Minibinder design against a bacterial peptidase S8/S53 domain-containing protein

The chosen site on this bacterial peptidase S8/S53 domain-containing protein mixes greasy side chains with charged and polar ones, spread over helices and loops. A binder has to shield the former from water without burying the latter unpartnered.

The target sequence, which may be one domain of the protein, was: MIARFEEKEIALVPTQDRLIIFKDGYIGREGAERNLAALVSVVSQSPKKFFAAAAGNPTAGIPHGVPDIEEARAKLEEQEKWPPNLAMVGVWGPNPYGGGEAPYAFGADFYVRAHDLESFGFQPASSFATPMVSEIVNRLRMSGIAEPGEIKKSLREMSDADGIENPAYIINLDKVREWFNLSLQEHDH

The starting design, a helical minibinder of 63 residues, was: MREFSKEELKEILELLEVMMSYFRDMKEAAEDEGDEEMAEEADELLKATEELYRKYYEQLERM

Folding the sequences together gives this model.
């Protein structure tokens, strides 16, 4: 990993930048739209980078992170303003209302399991999930997969799908390891 | 618990280095914009990551 940063003519840019990502507390629907639009603006100005952004966490009175992220995103997608080089990242874990597992915030492209975060010693939060996905993306780019659509396709191949028509994609670390083992063998000159 | 192999510990430490760098950049950017709440949050994330790094680094050294 360290050698990759030192030897590249084009710096591999880890997924950047949470300056705009939701910090805590309730910001309302209008606040969520404003924050998401600002993030999209920053991402769109840097099309050569790939961004992973935290989708948020449950807080008091806001059980699924920043409220209305899913709706605000859908509005931007209808307007064709959602940038291809952005992935929202959430946590998939125990539902605080019981009944199994659920997203900590709806509207994410990818989720990391709370159990996986805990196995590394982290509190399960989207702020820790996001750099894990960023590192997977960084490894994809180092292997020559740099187009945003191809990156997202590869991430979906490394995921379990929950649901039928609009599945939630939940990163499966065993699939990640297998994907890179097969890719490294094929890429081995 | 789960015991990590020597090779797994090296991979974990590399990931933690990336995460620490990321949270340092986040903190600096928040400070530059005068966003004290984000800077404090980034600092807390950084410190949590640094503690894990120290823990796994010591574990690797004993192997």
């Amino acid at each position: 990993m360290i050698a990759r940063f030192e030897e590249k003519e084009i710096a591999l840019v880890p997924t950047q930048d949470r300056l705009i990502i939701f910090k805590d507390g309730y910001i309302g629907r209008e606040g969520a739209e404003r924050n998401l639009a600002a993030l999209v603006s920053v991402v769109s100005q840097s099309p050569k980078k790939f961004f992973a952004a935290a989708a948020g966490n449950p807080t008091a009175g806001i059980p699924h992170g920043v409220p209305d992220i899913e709706e605000a995103r859908a509005k931007l997608e209808e307007q064709e303003k959602w940038p291809p080089n952005l992935a929202m990242v959430g946590v998939w874990g125990p539902n605080p209302y019981g009944g199994g597992e659920a997203p900590y915030a709806f509207g994410a492209d990818f989720y990391v399991r709370a159990h996986d975060l805990e196995s590394f010693g982290f509190q399960p939060a989207s702020s820790f999930a996001t750099p894990m996905v960023s590192e997977i993306v960084n490894r994809l780019r180092m292997s020559g997969i740099a187009e945003p659509g191809e990156i997202k396709k590869s991430l979906r191949e490394m995921s379990d799908a929950d649901g039928i028509e609009n599945p939630a994609y939940i990163i499966n670390l065993d699939k990640v390891r297998e994907w890179f083992n097969l890719s490294l063998q094929e890429h081995d000159h | 618990m789960r015991e990590f192999s020597k090779e797994e510990l090296k991979e974990i430490l590399e990931l933690l280095e990336v995460m620490m760098s990321y949270f340092r950049d986040m903190k600096e950017a928040a400070e530059d914009e005068g966003d004290e709440e984000m800077a404090e949050e980034a600092d807390e994330l950084l410190k949590a990551t640094e503690e894990l790094y120290r823990k796994y680094y010591e574990q690797l050294e004993r192997m």

Every structure and binding outcome here came from computation, and none was measured. Each step applied substitutions to the best design so far, called the reference, and was compared with it.

The first step was S21R + L45K, on the binder's first and second helices respectively. The starting design had no reliable pose, so neither Ser21 nor Leu45 had contacts that could be assigned. Engineered into that design, the pair was predicted to tighten binding, and the variant became the reference. Lys45 hydrogen-bonded to target Ser127 and lay against Ser127 and Phe128, while Arg21 found no lasting partner. Lysine plausibly suited this spot because its carbon chain can cover a ring while its amine reaches a polar group, although the two substitutions were not tested apart.

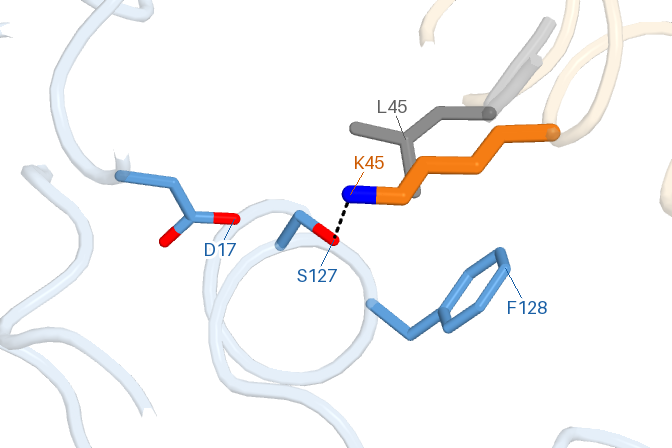
L45K near target Ser127 and Phe128, with the old side chain in gray, the new one in orange and the target's residues in blue. Dashes in these pictures mark polar contacts in a single prediction; only those that persist from model to model count as bonds in the text.

Next came M19V + Y22H + F23Y, all on the first helix. Met19 had rested against target Phe122, Phe128 and Pro131, Tyr22 had grazed Ser127, and Phe23 had leaned on Phe128. The substitutions left the binder's predicted hold looser, and they were dropped. The model could no longer place the binder with confidence. Shortening the methionine and adding polarity to both rings may have weakened a nonpolar cluster, but the share of each was unknown.

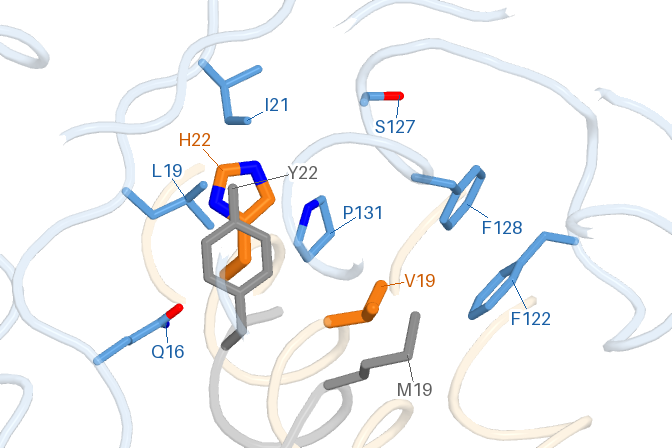
Y22H and M19V, shown with target residues including Phe122, Ser127, Phe128 and Pro131.

E14Q + L15S altered neighbors on the first helix. Glu14 had made no consistent contact, whereas Leu15 had sat against target Met132 and Glu135. This pair tended to worsen predicted binding and was not kept. Again no dependable pose emerged. The likelier cause was L15S, since a small hydroxyl-bearing side chain cannot cover a methionine as leucine does.

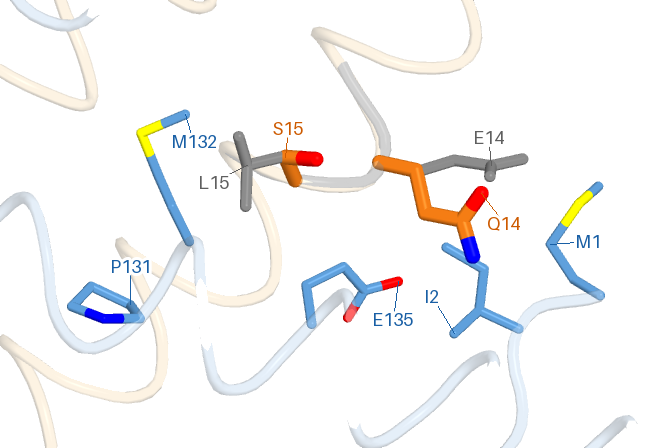
L15S and E14Q, with the variant laid onto the earlier design's pose near target Pro131, Met132 and Glu135.

E14M alone replaced the same unengaged glutamate with a flexible, nonpolar side chain. It was predicted to preserve binding at about the same level, and the reference stayed. Met14 only brushed target Arg139. The pose moved, and salt bridges formed from binder Asp25 to target Lys8 and from binder Glu37 to target Lys23, with no net benefit.

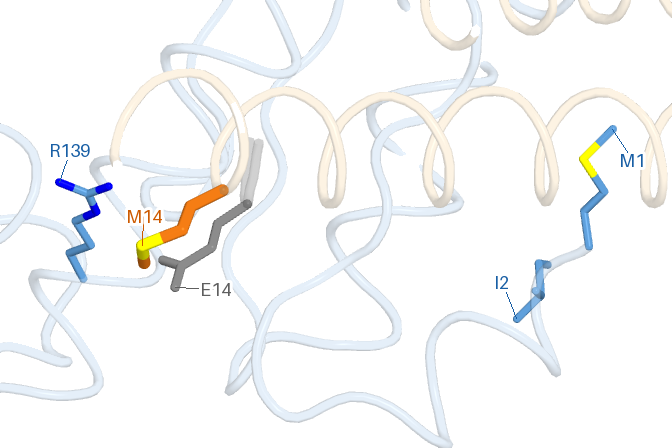
E14M with target Met1, Ile2 and Arg139.

E11N + V18G + A48K involved both helices. Glu11 and Ala48 had lacked regular partners, and Val18 had just reached target Glu135. The modelled hold became far tighter, and this variant took over as the reference. Lys48 settled on target Phe122, Asn11 lightly touched Arg177, and Gly18 remained at the margin of Glu135. In the shifted pose, binder Leu15 also reached target Phe120, and binder Met19 reached Met132. The longer lysine may have added cover for Phe122 while glycine let the first helix seat differently, but the gain belonged to the set as a whole.

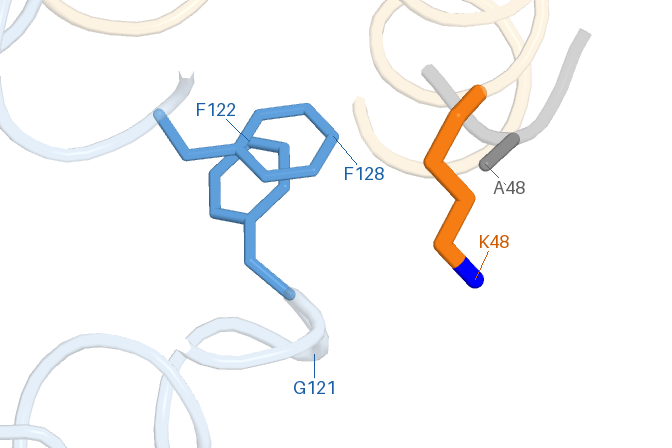
A48K beside target Gly121, Phe122 and Phe128.

The following step was E14N + Y56E. Glu14 now skimmed target Arg139, and Tyr56, on the second helix, lay against target Phe120 and hydrogen-bonded to its backbone. Predicted binding worsened greatly, and the pair was discarded. The binder had no trustworthy pose. Y56E was the stronger suspect, because it put a carboxylate where a ring had covered a phenylalanine, though E14N could have contributed.

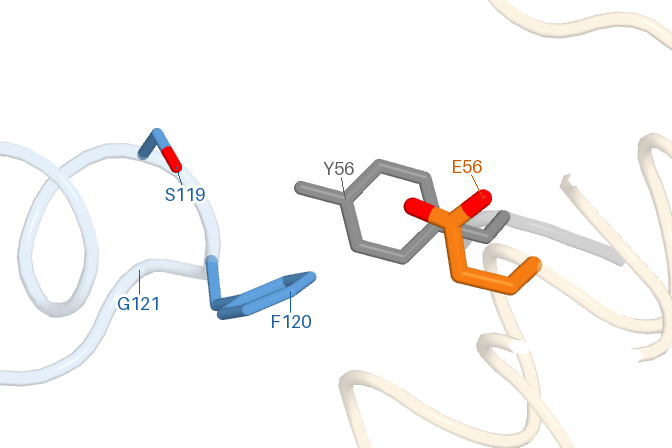
Y56E with target Ser119, Phe120 and Gly121.

M26G + D35R + K45R touched the first helix, the connecting loop and the second helix. Met26 had grazed target Leu12 and Pro14, Asp35 had been unengaged, and Lys45 had rested on Ser127 and Phe128. Built into the reference, the set loosened predicted binding and was set aside. The pose shifted, Gly26 had no partner, and Arg35 brushed target Ile2 and Lys8. Arg45 hydrogen-bonded to Ser127 and stayed on Phe128, much as lysine could. These contacts did not clearly explain the loss, although glycine may have destabilized the helix at this position.

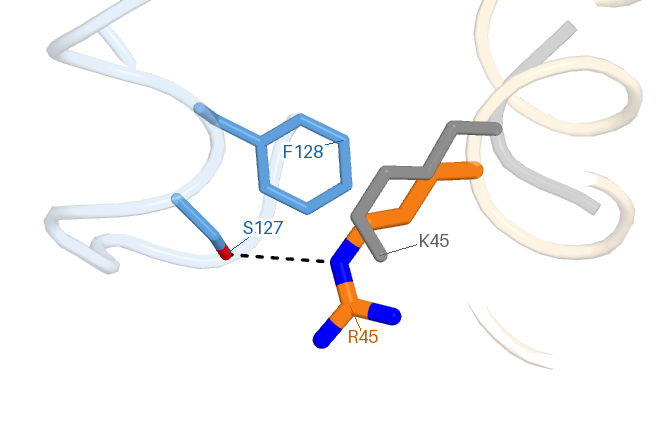
K45R next to target Ser127 and Phe128.

L15N + A29V returned to the first helix, where Leu15 lay against target Phe120, Met132 and Glu135 and Ala29 made no lasting contact. The computed hold was far looser, so the reference was unchanged. No reliable pose remained. As with serine earlier, a polar residue at position 15 coincided with loss of the pose, suggesting a need for a nonpolar side chain, though neither substitution was tested alone.

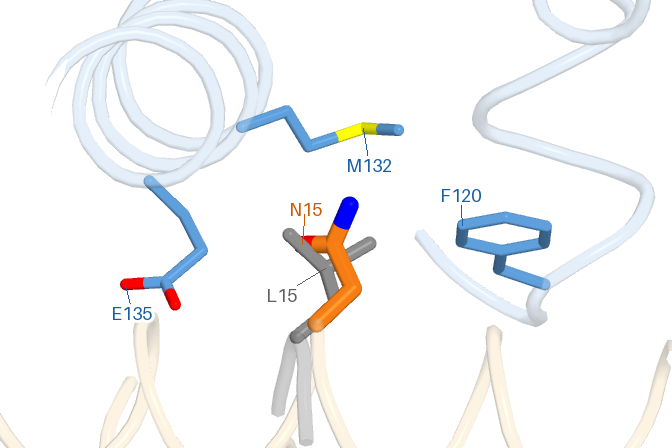
L15N with target Phe120, Met132 and Glu135.

In E8D + Y22L, both on the first helix, Glu8 had been at the edge of contact with target Arg177 and Tyr22 had leaned on Pro131. The combination worsened predicted binding and was not carried forward. Asp8 formed a salt bridge with Arg177, and Leu22 still met Pro131. A flat ring may fit the proline better than a branched chain, but the contacts did not settle the cause. A new salt bridge was evidently no guarantee of improvement.

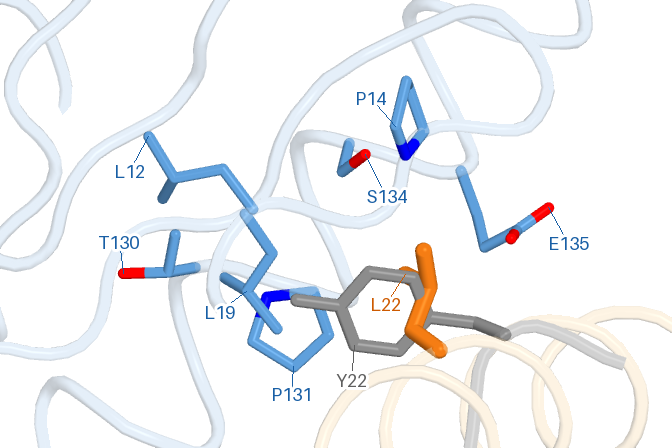
Y22L among target residues including Leu19, Pro131 and Ser134.

E14M was then tried on the current reference, in which Glu14 made only a glancing contact with target Arg139. The substitution was predicted to tighten binding greatly, and the variant became the reference. Met14 nestled against target Arg139 and Leu182. As the pose adjusted, binder Phe4 met target Ser119 and binder Asn11 settled on Arg177. The gain came even though binder Leu15 left Phe120 and binder Glu8 approached the like-charged target Asp174. Methionine probably worked by covering the leucine and the carbon chain of the arginine. Its earlier neutral result suggested that it needed the setting provided by E11N + V18G + A48K.

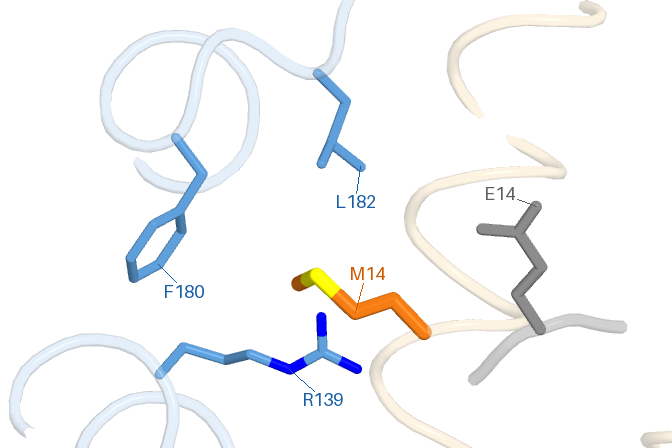
E14M with target Arg139, Phe180 and Leu182.

M26V + Y56H changed a residue on each helix. Met26 had rested on target Ile21, while Tyr56 had covered Phe120 and hydrogen-bonded to the backbones of Ser119 and Phe120. The predicted hold stayed about as it was, and the pair was not adopted. Val26 lost touch with the target, but His56 kept both the packing and the backbone bond at Phe120. Binder Leu15 regained Phe120, and binder Glu17 lost its salt bridge with target Arg139. Histidine, a ring that can donate a hydrogen bond, apparently did much of the tyrosine's job.

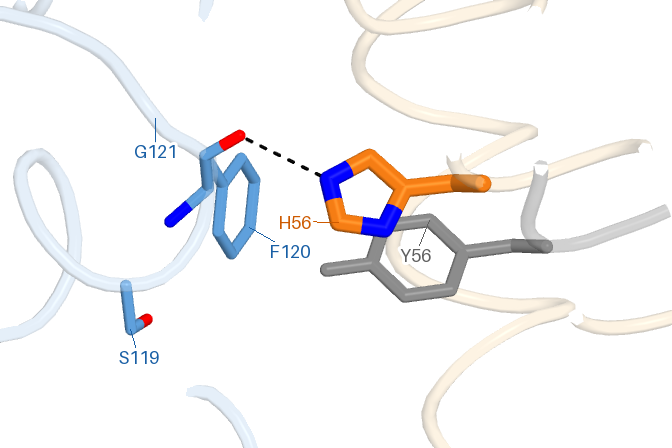
Y56H beside target Ser119, Phe120 and Gly121.

L16V + M19V + Y22H made three first-helix side chains smaller. Leu16 had contacted target Phe122; Met19 had spanned Phe122, Phe128, Pro131 and Met132; and Tyr22 had lain against Leu19, Ile21 and Pro131. The set tended to weaken modelled binding and was dropped. Val16 and His22 retained their partners, but Val19 no longer reached Phe128. Binder Phe23 also left Pro131 and binder Lys48 left Phe122, although Leu15 picked up Phe120. The shorter valines probably filled this nonpolar region less completely.

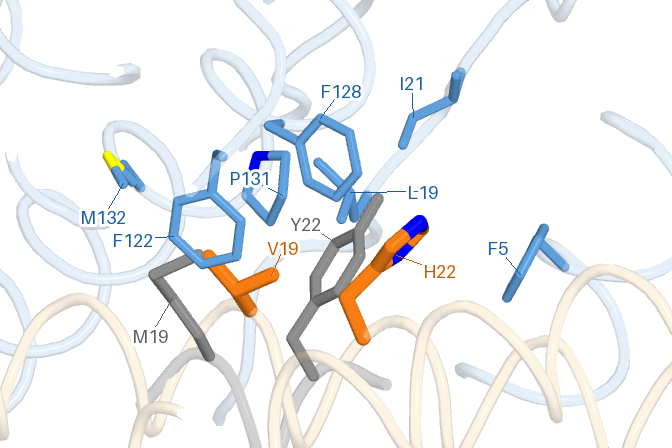
M19V and Y22H with target residues including Ile21, Phe122, Phe128, Pro131 and Met132.

Y22H by itself replaced the tyrosine lying on target Leu19, Ile21 and Pro131. It was predicted to leave binding essentially unchanged, and the reference stood. His22 stayed on Pro131 and met Ser134 in place of the two aliphatic residues. A smaller ring thus seemed sufficient, which pointed to one or both valines as the source of the preceding loss.

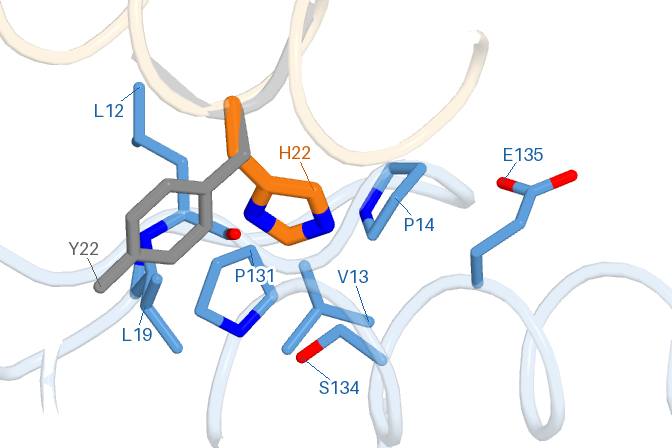
Y22H near target Leu19, Pro131 and Ser134.

F23Y + Y56H exchanged a ring on each helix. Phe23 had packed against target Phe128 and Pro131, and Tyr56 had covered Phe120 while bonding to the Ser119 and Phe120 backbones. The binder's hold was computed to be looser, and the pair was not kept. Tyr23 retained its packing and added a hydrogen bond to the backbone of target Ser127, while His56 kept its Phe120 interactions but not the Ser119 bond. The pose shifted, bringing binder Leu15 onto target Phe120 and binder Ala29 onto target Ile2. Since Y56H had been tolerated alongside M26V, the added hydroxyl at position 23 was the likelier cause, perhaps through displacing the helix.

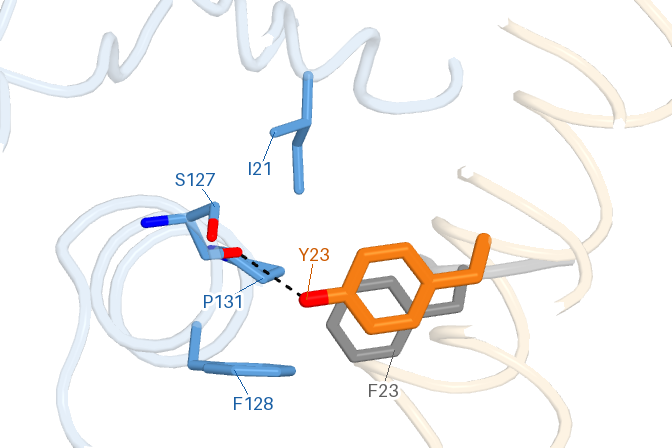
F23Y with target Ile21, Ser127, Phe128 and Pro131.

L52V shortened a second-helix leucine that had sat on target Gly121 and Phe122. Predicted binding worsened, and the leucine was retained. Val52 contacted Phe120 and Phe122 in a shifted pose. Binder Glu8 came against target Arg177, but binder Phe4 left Ser119 and the salt bridge from binder Glu17 to target Arg139 broke. Leucine's reach toward the glycine may have helped position the whole binder.

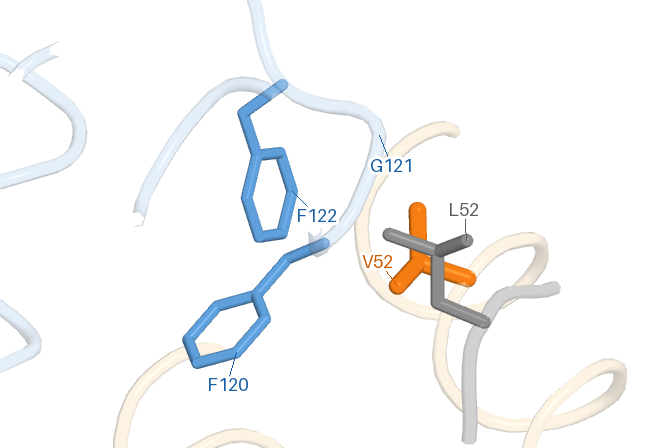
L52V beside target Phe120, Gly121 and Phe122.

E37K + L52A, both on the second helix, reversed the charge of the unengaged Glu37 and trimmed Leu52 from its seat on target Gly121 and Phe122. Introduced into the reference, the pair was predicted to loosen binding and was discarded. Lys37 found no partner, and Ala52 touched only Phe122. The Phe4 contact and the Glu17 salt bridge disappeared again, along with the bond from binder Tyr56 to the target Phe120 backbone. The resemblance to L52V suggested that lost bulk at position 52 was responsible.

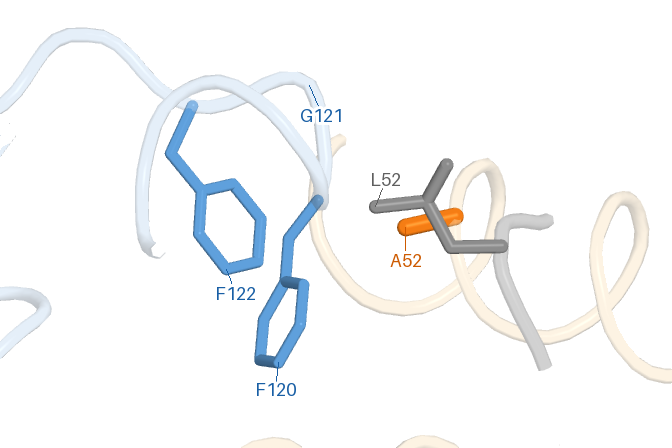
L52A with target Phe120, Gly121 and Phe122.

M38L replaced a second-helix methionine that had no persistent contact with the target. The predicted hold remained about the same, and the substitution was not adopted. Leu38 was equally unengaged, as might be expected for a conservative change outside the interface.

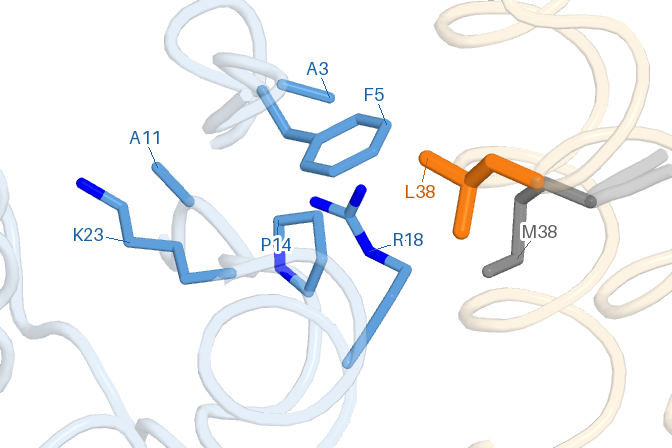
M38L with target residues including Phe5, Pro14, Arg18 and Lys23.

The best design overall carried E11N + E14M + V18G + S21R + L45K + A48K. It had a confidently modelled interface and was predicted to bind far better than the start.

Its sequence was: MREFSKEELKNILMLLEGMMRYFRDMKEAAEDEGDEEMAEEADEKLKKTEELYRKYYEQLERM

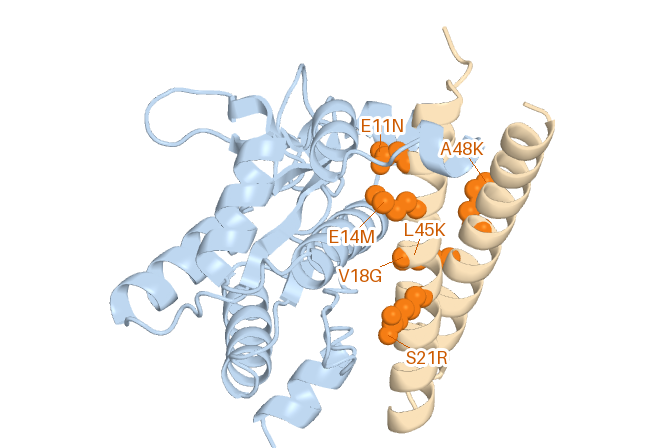
The whole final complex, with the target in pale blue, the binder in pale orange and the side chains that differ from the start as orange spheres.

The predictions favored a nonpolar core built from both binder helices. On the first, Leu15 covered target Met132 and Ile136, Met19 spanned Phe122, Phe128, Pro131 and Met132, and Phe23 met Phe128 and Pro131. Binder Ile12 and Leu16 added cover for target Phe120 and Phe122 respectively. Position 22 accepted tyrosine or histidine against Pro131, and methionine at position 14 paid off once it could reach target Arg139 and Leu182. On the second helix, the models preferred a full-length leucine at position 52 over target Gly121 and Phe122, and a hydrogen-bonding ring at position 56 against Phe120.

Around this core, the favored design laid Lys45 and Lys48 along target Phe128 and Phe122, and formed salt bridges from binder Glu17 to target Arg139 and from binder Glu41 to target Lys23. The predictions argued most directly against shrinking Leu52. From combined substitutions, they also cautioned against polar residues at position 15, valine at 19, tyrosine at 23 and glutamate at 56. An extra hydrogen bond or salt bridge did not by itself signal better predicted binding, and close nonpolar packing was the better guide.